Reading a Minibinder Interface on Cytoglobin-1

The target is cytoglobin-1, a heme-containing member of the globin family, and the sequence used here may be one domain of it. The binder is a minibinder of 63 residues. The structures are computed models, and each effect on binding reported below comes from a computed score of the interface, not from an experiment.

Target sequence: MERKQGEVDHLERSRPLTDKERVMIQDSWAKVYQNCDDAGVAILVRLFVNFPSSKQYFSQFKHIEDAEELEKSSQLRKHARRVMNAINTLVESLDNSDKVSSVLNAVGKAHAIRHKVDPVYFKILSGVILEVLGEAYPQVMTAEVASAWTNLLAILCCSIKAVYEELGWPHLSNSTS
Starting binder sequence: NDDDDDESESKREWLEEVIKAVKDFMLGFFEGDEEATKEDLKFIKEALSEDPIFKAILKAFLN

Predicted complex (target, then binder):
Amino acid sequence: MERKQGEVDHLERSRPLTDKERVMIQDSWAKVYQNCDDAGVAILVRLFVNFPSSKQYFSQFKHIEDAEELEKSSQLRKHARRVMNAINTLVESLDNSDKVSSVLNAVGKAHAIRHKVDPVYFKILSGVILEVLGEAYPQVMTAEVASAWTNLLAILCCSIKAVYEELGWPHLSNSTS
Amino acid sequence: NDDDDDESESKREWLEEVIKAVKDFMLGFFEGDEEATKEDLKFIKEALSEDPIFKAILKAFLN
């Protein structure tokens, strides 16, 4: 049994967050975000090391092969702050599901049409986020909190997938190389 | 009747928040640099050309 399928299945469907889940995400995030630069770097490094094909979508980093060089890169650390800021914006928007829907629709369209990012990479990134947060903040990321975060990231992935399906991804339909 | 002025300002504020959030996500997700994000926002303006309020706010962001 492949590990990829099990992780992808947790992100394949979504439902609205409960009020309890929303509060757990907000409370846990407040603790994480206070000092999160190292976690943001760990997310990007793990993404590039464990899923090197993901680097094709990061022109600044695709020439760096060495994990230690990535960890020391000031450009990577700057980008890691942007990743954590994007997560922060998602968490701050949780009280407004219409806002989240509008944002993810626009984000999905830009990634599909302009950057041609295979939608599987949103699932890959989400899995890496969950892994790193659980490892870096084990006292915060209890099983119930991690489940709430998984449900949030499933909402993100399902919203992006729906946008890609509406656009007819992969646009030229006849599976060609 | 002054009550409707608050609704118009709330709608504008909501749209500004959406655009800021889109920018944050484009900067943080794939490619994610200042120049690529400016081009992404121009593209989003074209993709949402049927929403004149969103289009006007996006135009202000790019200037």
């Amino acid at each position: 049994m492949e590990r990829k399928q099990g992780e992808v299945d947790h992100l394949e469907r979504s439902r609205p967050l409960t009020d309890k889940e929303r509060v757990m995400i907000q409370d846990s995030w407040a603790k994480v975000y206070q000092n999160c630069d190292d976690a943001g770097v760990a997310i990007l490094v793990r993404l590039f090391v464990n899923f090197p094909s993901s680097k094709q979508y990061f022109s600044q980093f695709k020439h760096i092969e060495d994990a230690e060089e990535l960890e020391k890169s000031s450009q990577l650390r700057k980008h890691a702050r942007r990743v954590m800021n994007a997560i922060n914006t998602l968490v701050e928007s949780l009280d407004n599901s219409d806002k989240v829907s509008s944002v993810l629709n626009a984000v999905g369209k830009a990634h599909a049409i302009r950057h041609k990012v295979d939608p599987v990479y949103f699932k890959i990134l989400s899995g890496v986020i969950l892994e790193v947060l659980g490892e870096a903040y084990p006292q915060v990321m209890t099983a119930e909190v991690a489940s709430a975060w998984t449900n949030l990231l499933a909402i993100l992935c399902c919203s992006i997938k729906a946008v890609y399906e509406e656009l007819g991804w992969p646009h030229l339909s006849n599976s060609t190389s | 009747n002054d009550d409707d002025d608050d609704e118009s300002e709330s709608k504008r504020e909501w749209l500004e928040e959406v655009i800021k959030a889109v920018k944050d996500f484009m900067l943080g997700f794939f490619e994610g640099d200042e120049e690529a994000t400016k081009e992404d926002l121009k593209f989003i303006k074209e993709a949402l050309s049927e929403d004149p309020i969103f289009k006007a706010i996006l135009k202000a962001f790019l200037n």

The site on the target is built mostly from helices. Its middle is greasy, with Val103, Ala106, Val107 and Ala110 in a row. One end is rich in aromatic residues: Tyr57, Phe58, Tyr121 and Phe122, with His111 close by. Positive charges stand around the greasy strip, at Lys99, Arg82 and Arg114. In the starting model, the binder lays its first helix along the strip, places a short loop at the aromatic end, and sets its second helix beside Ala106, Ala110 and Arg114.

Each mutant below is compared with the working design, which is the best design so far. At first, that is the starting binder.

1. What happens when the binder takes two replacements, phenylalanine 25 to threonine in the first helix and glycine 32 to leucine in the loop? Predicted affinity falls, and the working design stays as it is. Phe25 reaches Ala86, Thr89, Leu90, Val103, Leu104 and Val107 of the target, while the backbone of Gly32 hydrogen-bonds to His79 and Arg82. The mutant's model is too uncertain to show new contacts. Threonine is smaller and more polar than phenylalanine, which may cost greasy contact, but the two replacements cannot be judged apart.

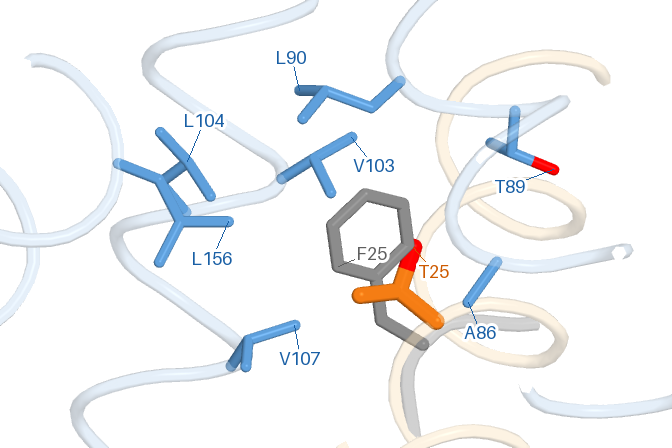
Phenylalanine 25 to threonine, with the old side chain in gray, the new one in orange and target residues in blue, including Ala86, Leu90, Val103 and Val107. The close-ups each come from a single predicted structure, whose polar contacts are dashed; the text follows the consensus of the predictions, so the two can differ.

2. Does the first helix accept methionine 26 to serine? This mutant is predicted to bind far more weakly, so the replacement is dropped. Met26 lies against Val107, Ala110 and His111 of the target, in the greasy middle of the site. No reliable placement of the mutant emerges, so its contacts cannot be read. A likely reason is that serine is too small and too polar to replace methionine on this surface.

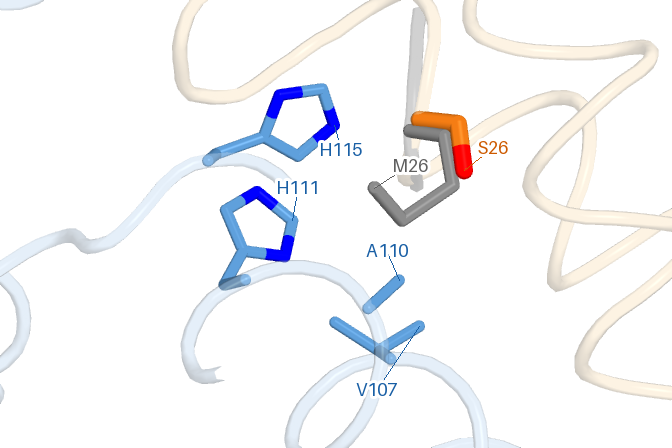
Methionine 26 to serine, near target residues Val107, Ala110, His111 and His115.

3. Can another greasy side chain stand in at the loop, with phenylalanine 30 to isoleucine? The mutant comes out far behind in the prediction, and the working design is kept. Phe30 sits among Tyr57, Phe58, His111, Val117, Tyr121 and Phe122 of the target. The model of the mutant is not dependable enough to say what isoleucine touches. Isoleucine is greasy but not aromatic, and that may be what matters in a pocket so rich in rings.

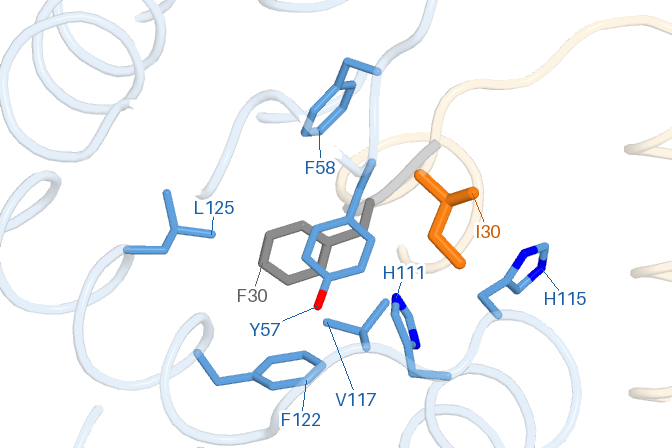
Phenylalanine 30 to isoleucine, near target residues Tyr57, Phe58, His111, Val117 and Phe122.

4. What does a negative charge do in the first helix, with alanine 21 to aspartate? Predicted affinity stays about level, and the replacement is not carried forward. Ala21 touches only Val103 of the target. Asp21 keeps that contact, adds Thr89 and forms a salt bridge with Lys99. Elsewhere, the binder's Asp24 loses a hydrogen bond to Asn85, and its Glu31 loses one to Ser59. These gains and losses may roughly cancel.

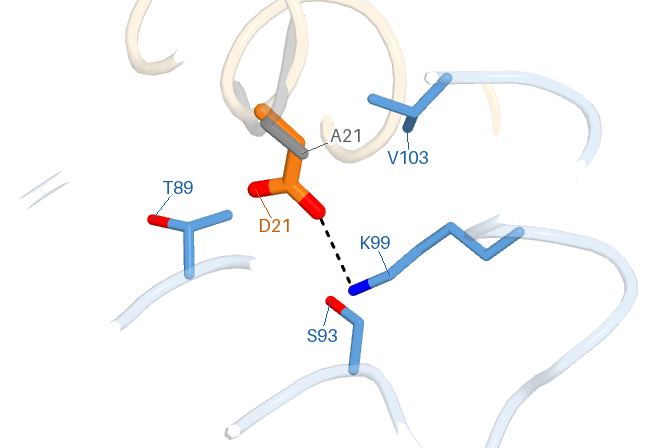
Alanine 21 to aspartate, near target residues Thr89, Ser93, Lys99 and Val103.

5. How does the binder fare with leucine 27 to phenylalanine at the end of the first helix and phenylalanine 30 to lysine in the loop? The pair is computed to be strongly unfavorable, and neither replacement is kept. Leu27 rests on Arg82 of the target, and Phe30 fills the aromatic pocket around Tyr57, Phe58 and Phe122. The mutant gives no trustworthy view of its own contacts. Lysine's positive charge is probably a poor match for a greasy pocket, though the share owed to position 27 is unknown.

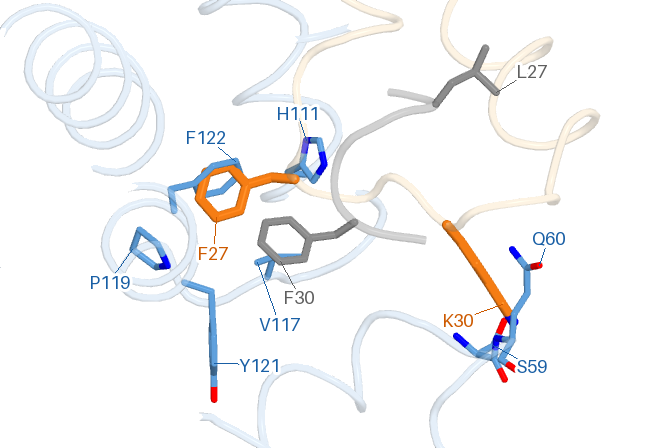
Leucine 27 to phenylalanine and phenylalanine 30 to lysine, with the mutant laid onto the earlier design's pose, near target residues His111, Val117, Tyr121 and Phe122.

6. Is there room for two large rings on the first helix, with valine 18 to tryptophan and leucine 27 to tryptophan? Predicted affinity decreases sharply, and the working design does not change. Val18 lies on Val103 of the target, and Leu27 on Arg82. Where the tryptophans would settle cannot be told from so uncertain a model. Tryptophan is much larger than either original side chain, so crowding is a plausible cause, but the two positions are not separated.

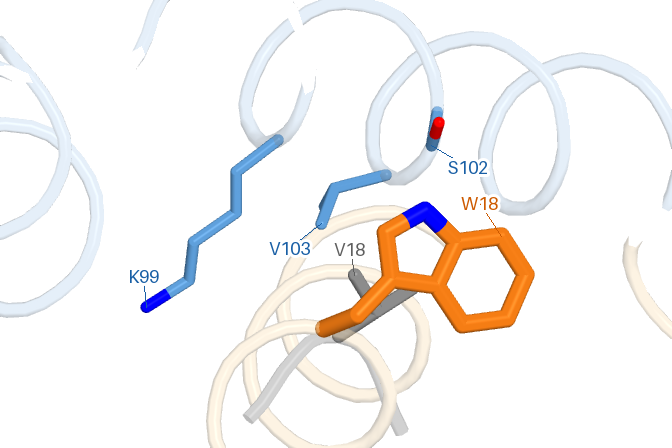
Valine 18 to tryptophan, with the mutant laid onto the earlier design's pose, near target residues Lys99, Ser102 and Val103.

7. And if the same two positions take smaller changes, valine 18 to serine and leucine 27 to isoleucine? Again the mutant is predicted to bind far more weakly, and it is set aside. The contacts at stake are those of Val18 with Val103 and of Leu27 with Arg82. The modelled pose is too doubtful to show what becomes of them. Serine gives up greasy surface, which may contribute, but such modest changes do not clearly explain so large a drop.

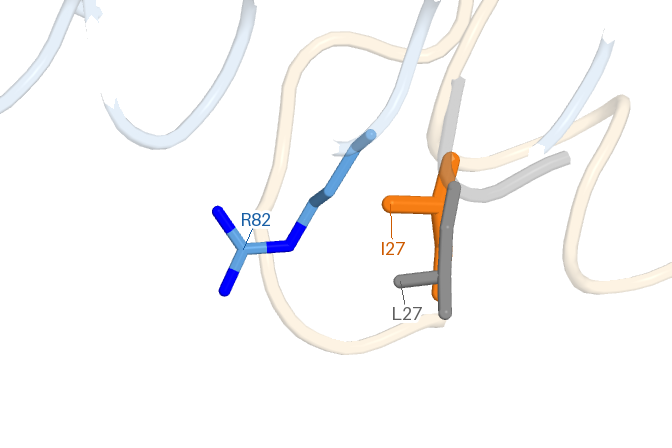
Leucine 27 to isoleucine, near target residue Arg82.

8. What if position 21 receives a large ring, alanine 21 to phenylalanine? The mutant falls behind in the prediction, so alanine remains. Phe21 touches more of the target than Ala21 does: Thr89, Leu90, Ser93 and Val100 as well as Val103. Yet the binder's Phe25 loses Thr89 and Val103, and Asp24 loses its hydrogen bond to Asn85. The new ring may disturb its neighbors on the helix. The contact list alone would not have foretold this result.

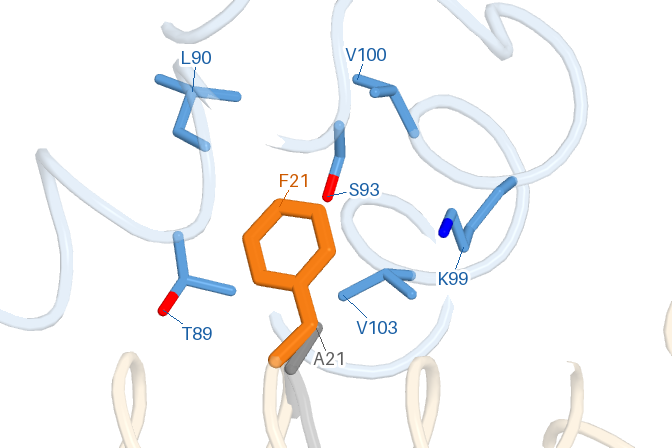
Alanine 21 to phenylalanine, near target residues Thr89, Leu90, Ser93, Lys99 and Val103.

9. What follows from glutamate 31 to serine in the loop together with alanine 47 to isoleucine in the second helix? Predicted affinity rises, and this mutant becomes the working design. Glu31 had touched Tyr57 and His115 of the target, with hydrogen bonds to Tyr57 and Ser59; Ser31 keeps only His115. Ala47 had no lasting contact, whereas Ile47 lies against Lys109. The added greasy surface at 47 may outweigh the lost hydrogen bonds, but the two replacements were not tried separately.

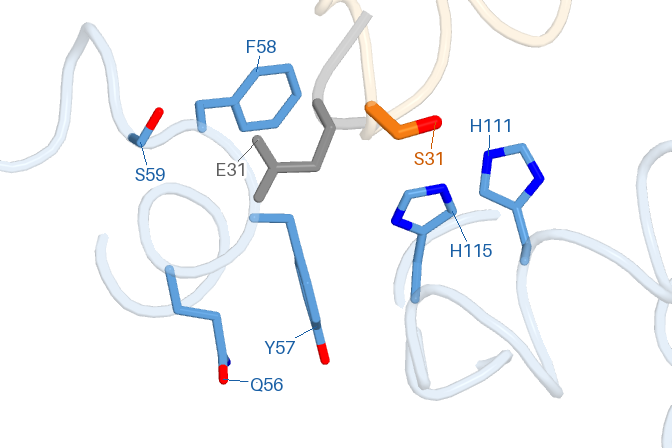
Glutamate 31 to serine, near target residues Tyr57, Phe58, Ser59, His111 and His115.

10. Now the working design takes leucine 27 to isoleucine and glycine 32 to leucine: what changes? It comes out far behind in the prediction, and both replacements are discarded. Ile27 still touches Arg82 of the target. Leu32 gains Tyr57 and His115, but the hydrogen bond from the backbone of residue 32 to Arg82 is gone, and the binder's Ser31 loses His115. A bulky side chain in place of glycine may strain the loop, yet the contacts do not account for the size of the fall.

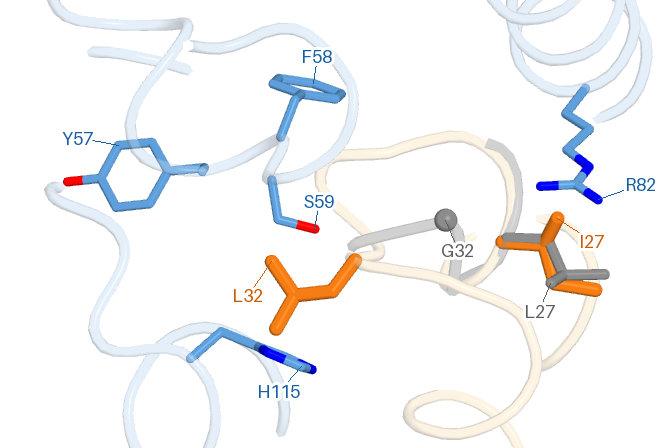
Glycine 32 to leucine and leucine 27 to isoleucine, with the old binder laid onto the new pose, near target residues Tyr57, Phe58, Arg82 and His115.

11. Does position 25 need its ring, or will phenylalanine 25 to leucine do? The mutant is predicted to bind more tightly and is taken as the new working design. Phe25 had touched Leu90, Val103 and Val107 of the target; Leu25 touches Ala86, Thr89 and Val107. The binder's Phe29 also shifts, gaining Val107, His111 and Leu156 while losing Ala86. Leucine stays greasy with less bulk, which may let the neighboring Phe29 settle better.

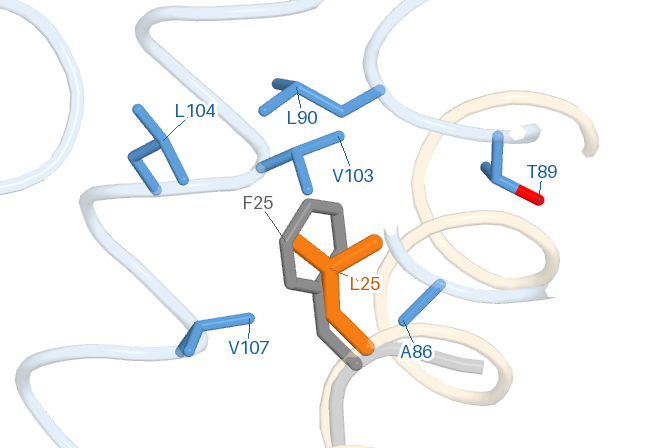
Phenylalanine 25 to leucine, near target residues Ala86, Thr89, Leu90, Val103 and Val107.

12. Is the charge in the loop important, given aspartate 33 to glutamine? Predicted affinity falls, and aspartate is retained. Asp33 makes only marginal contact with Arg82 of the target, and Gln33 makes none that lasts. The binder also loses contacts from Leu25 to Thr89 and from Met26 to Val107, along with the hydrogen bond from the backbone of Gly28 to His79. Removing a negative charge near a positive arginine may be part of the cause.

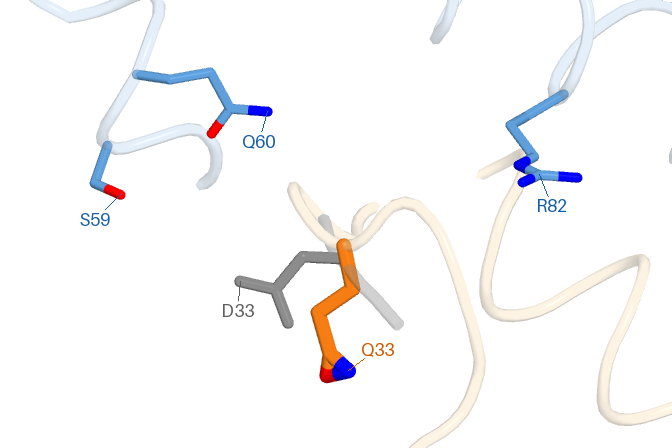
Aspartate 33 to glutamine, near target residues Ser59, Gln60 and Arg82.

13. What happens in the second helix with aspartate 40 to glutamine and isoleucine 44 to valine? The pair is computed to be unfavorable, and the working design stands. Gln40 still touches His115 of the target and hydrogen-bonds to it, but the salt bridge between Asp40 and Arg114 is lost, as expected for a neutral side chain. Val44 has only a light hold on Ala106 and Ala110, where Ile44 sat firmly. Either change could matter, and this mutant does not say which.

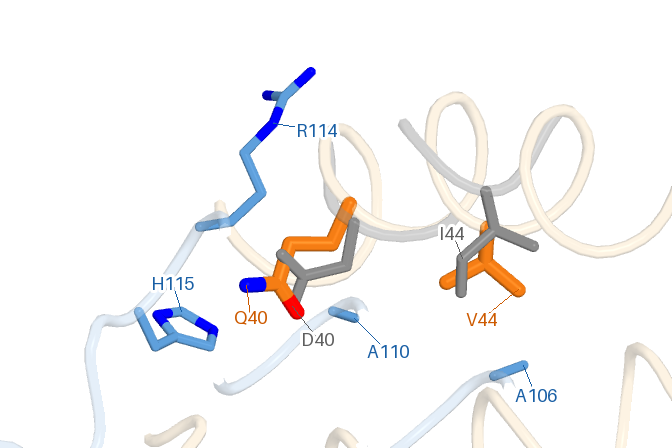
Aspartate 40 to glutamine and isoleucine 44 to valine, near target residues Ala106, Ala110, Arg114 and His115.

14. Can position 18 turn slightly polar, with valine 18 to threonine? The prediction hardly moves, and valine is kept. Val18 touches Val103 of the target; Thr18 touches Lys99 instead. Threonine is close to valine in size, which may be why one contact can be exchanged for the other at little cost.

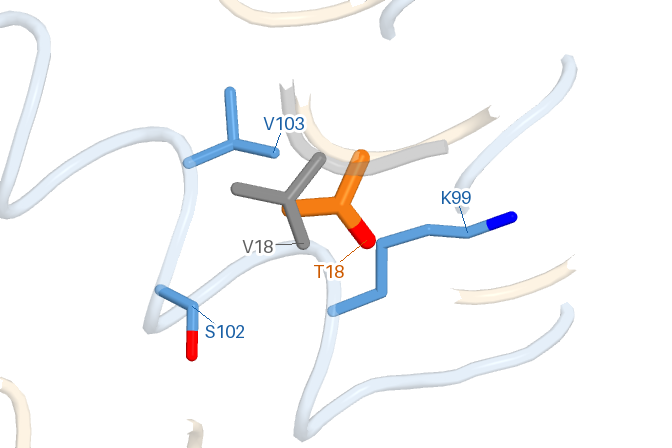
Valine 18 to threonine, near target residues Lys99, Ser102 and Val103.

15. What if position 21 carries a positive charge, alanine 21 to arginine? The mutant comes out level with the working design and is not adopted. Arg21 keeps Val103 of the target, adds Thr89 and hydrogen-bonds to Ser93. Against this, the binder's Asp24 loses its hydrogen bond to Thr89, and the backbone of Gly28 loses one to His79. As with aspartate here, new polar contacts may simply pay for lost ones.

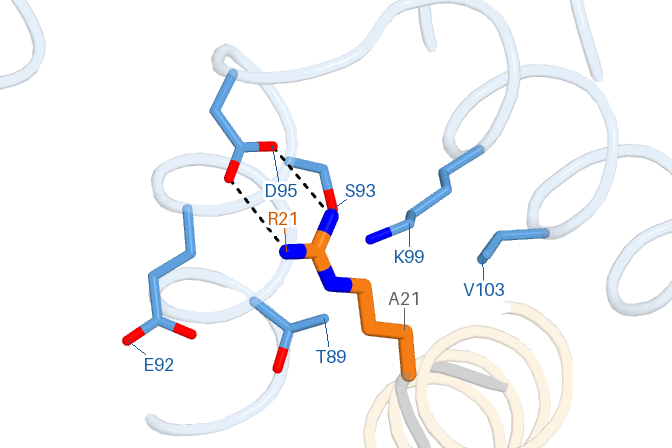
Alanine 21 to arginine, near target residues Thr89, Glu92, Ser93, Asp95 and Val103.

16. What does the third helix offer, with isoleucine 57 to tyrosine? Predicted affinity increases greatly, and the mutant becomes the working design. Ile57 had no lasting contact with the target, while Tyr57 of the binder touches Asp98 and hydrogen-bonds to it. Nearby, the binder's Trp14 gains a hydrogen bond to Asn96 and contact with Asp98, and Val18 reaches Lys99. Tyrosine has a hydroxyl group that can hydrogen-bond with the acidic Asp98, which isoleucine cannot do.

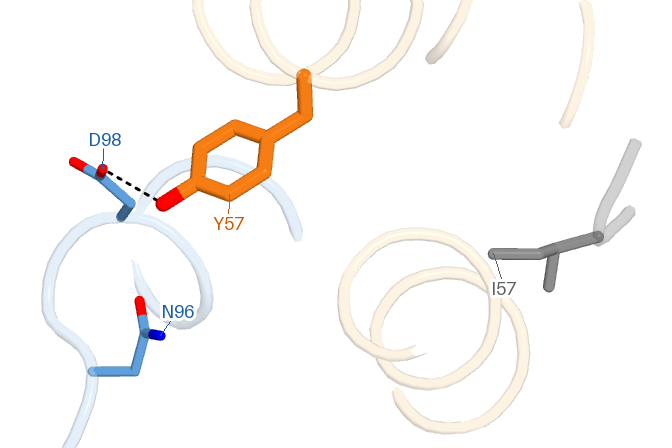
Isoleucine 57 to tyrosine, with the old binder laid onto the new pose, near target residues Asn96 and Asp98.

17. How do leucine 25 to asparagine and isoleucine 47 to alanine fare together? The mutant is predicted to bind far more weakly, and it is rejected. Asn25 keeps Ala86 and Val107 of the target but loses Thr89. Ala47 keeps Lys109 but loses Ala106 and Ala110. The binder's Glu34 also loses its salt bridge with Arg82, and Asp24 its hydrogen bond to Thr89. Both replacements give up greasy surface, a likely cause, though their shares are unknown.

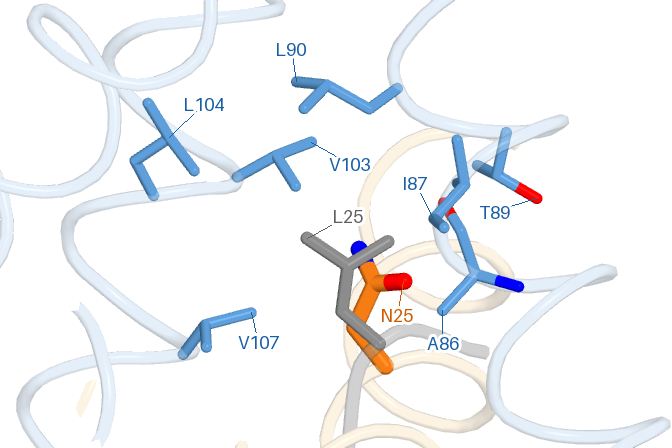
Leucine 25 to asparagine, near target residues Ala86, Thr89, Leu90, Val103 and Val107.

The best design overall is therefore the mutant with tyrosine 57. It differs from the starting binder by leucine 25, serine 31, isoleucine 47 and tyrosine 57, and its predicted affinity is far higher.

Final binder sequence: NDDDDDESESKREWLEEVIKAVKDLMLGFFSGDEEATKEDLKFIKEILSEDPIFKAYLKAFLN

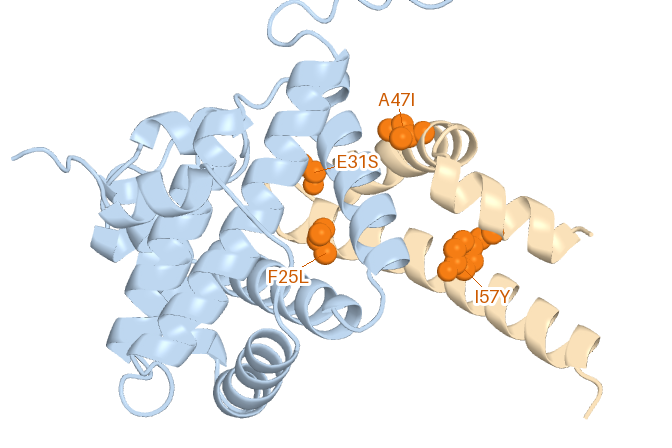
The whole final complex, with the target in pale blue, the binder in pale orange, and the side chains that differ from the start as orange spheres.

What does this target want from a binder? Along Val107 and Ala110, the predictions favor greasy side chains. Methionine 26 suits its place and serine does not. At position 25, leucine does better than phenylalanine, while threonine and asparagine appear only in paired mutants that lose ground. Isoleucine 47 appears in a favorable pair, and its removal in an unfavorable one, so it is promising but not proven alone.

At the aromatic end, position 30 calls for phenylalanine. Isoleucine alone is predicted to cost a great deal, and lysine fails in a pair.

Around the edge, charge and hydrogen bonding matter. The predictions favor keeping aspartate 33 near Arg82, and probably aspartate 40 opposite Arg114, though the latter was tested only alongside another change. Tyrosine 57, meeting Asp98, is the clearest single gain.

Some positions are forgiving. Position 21 takes aspartate or arginine with little change but not phenylalanine, and position 18 accepts threonine. Best avoided are polar or undersized side chains in the greasy middle and the loss of the ring at position 30. Changes at leucine 27 and glycine 32 also call for caution: every mutant containing one does worse in the prediction, though neither position was tested alone.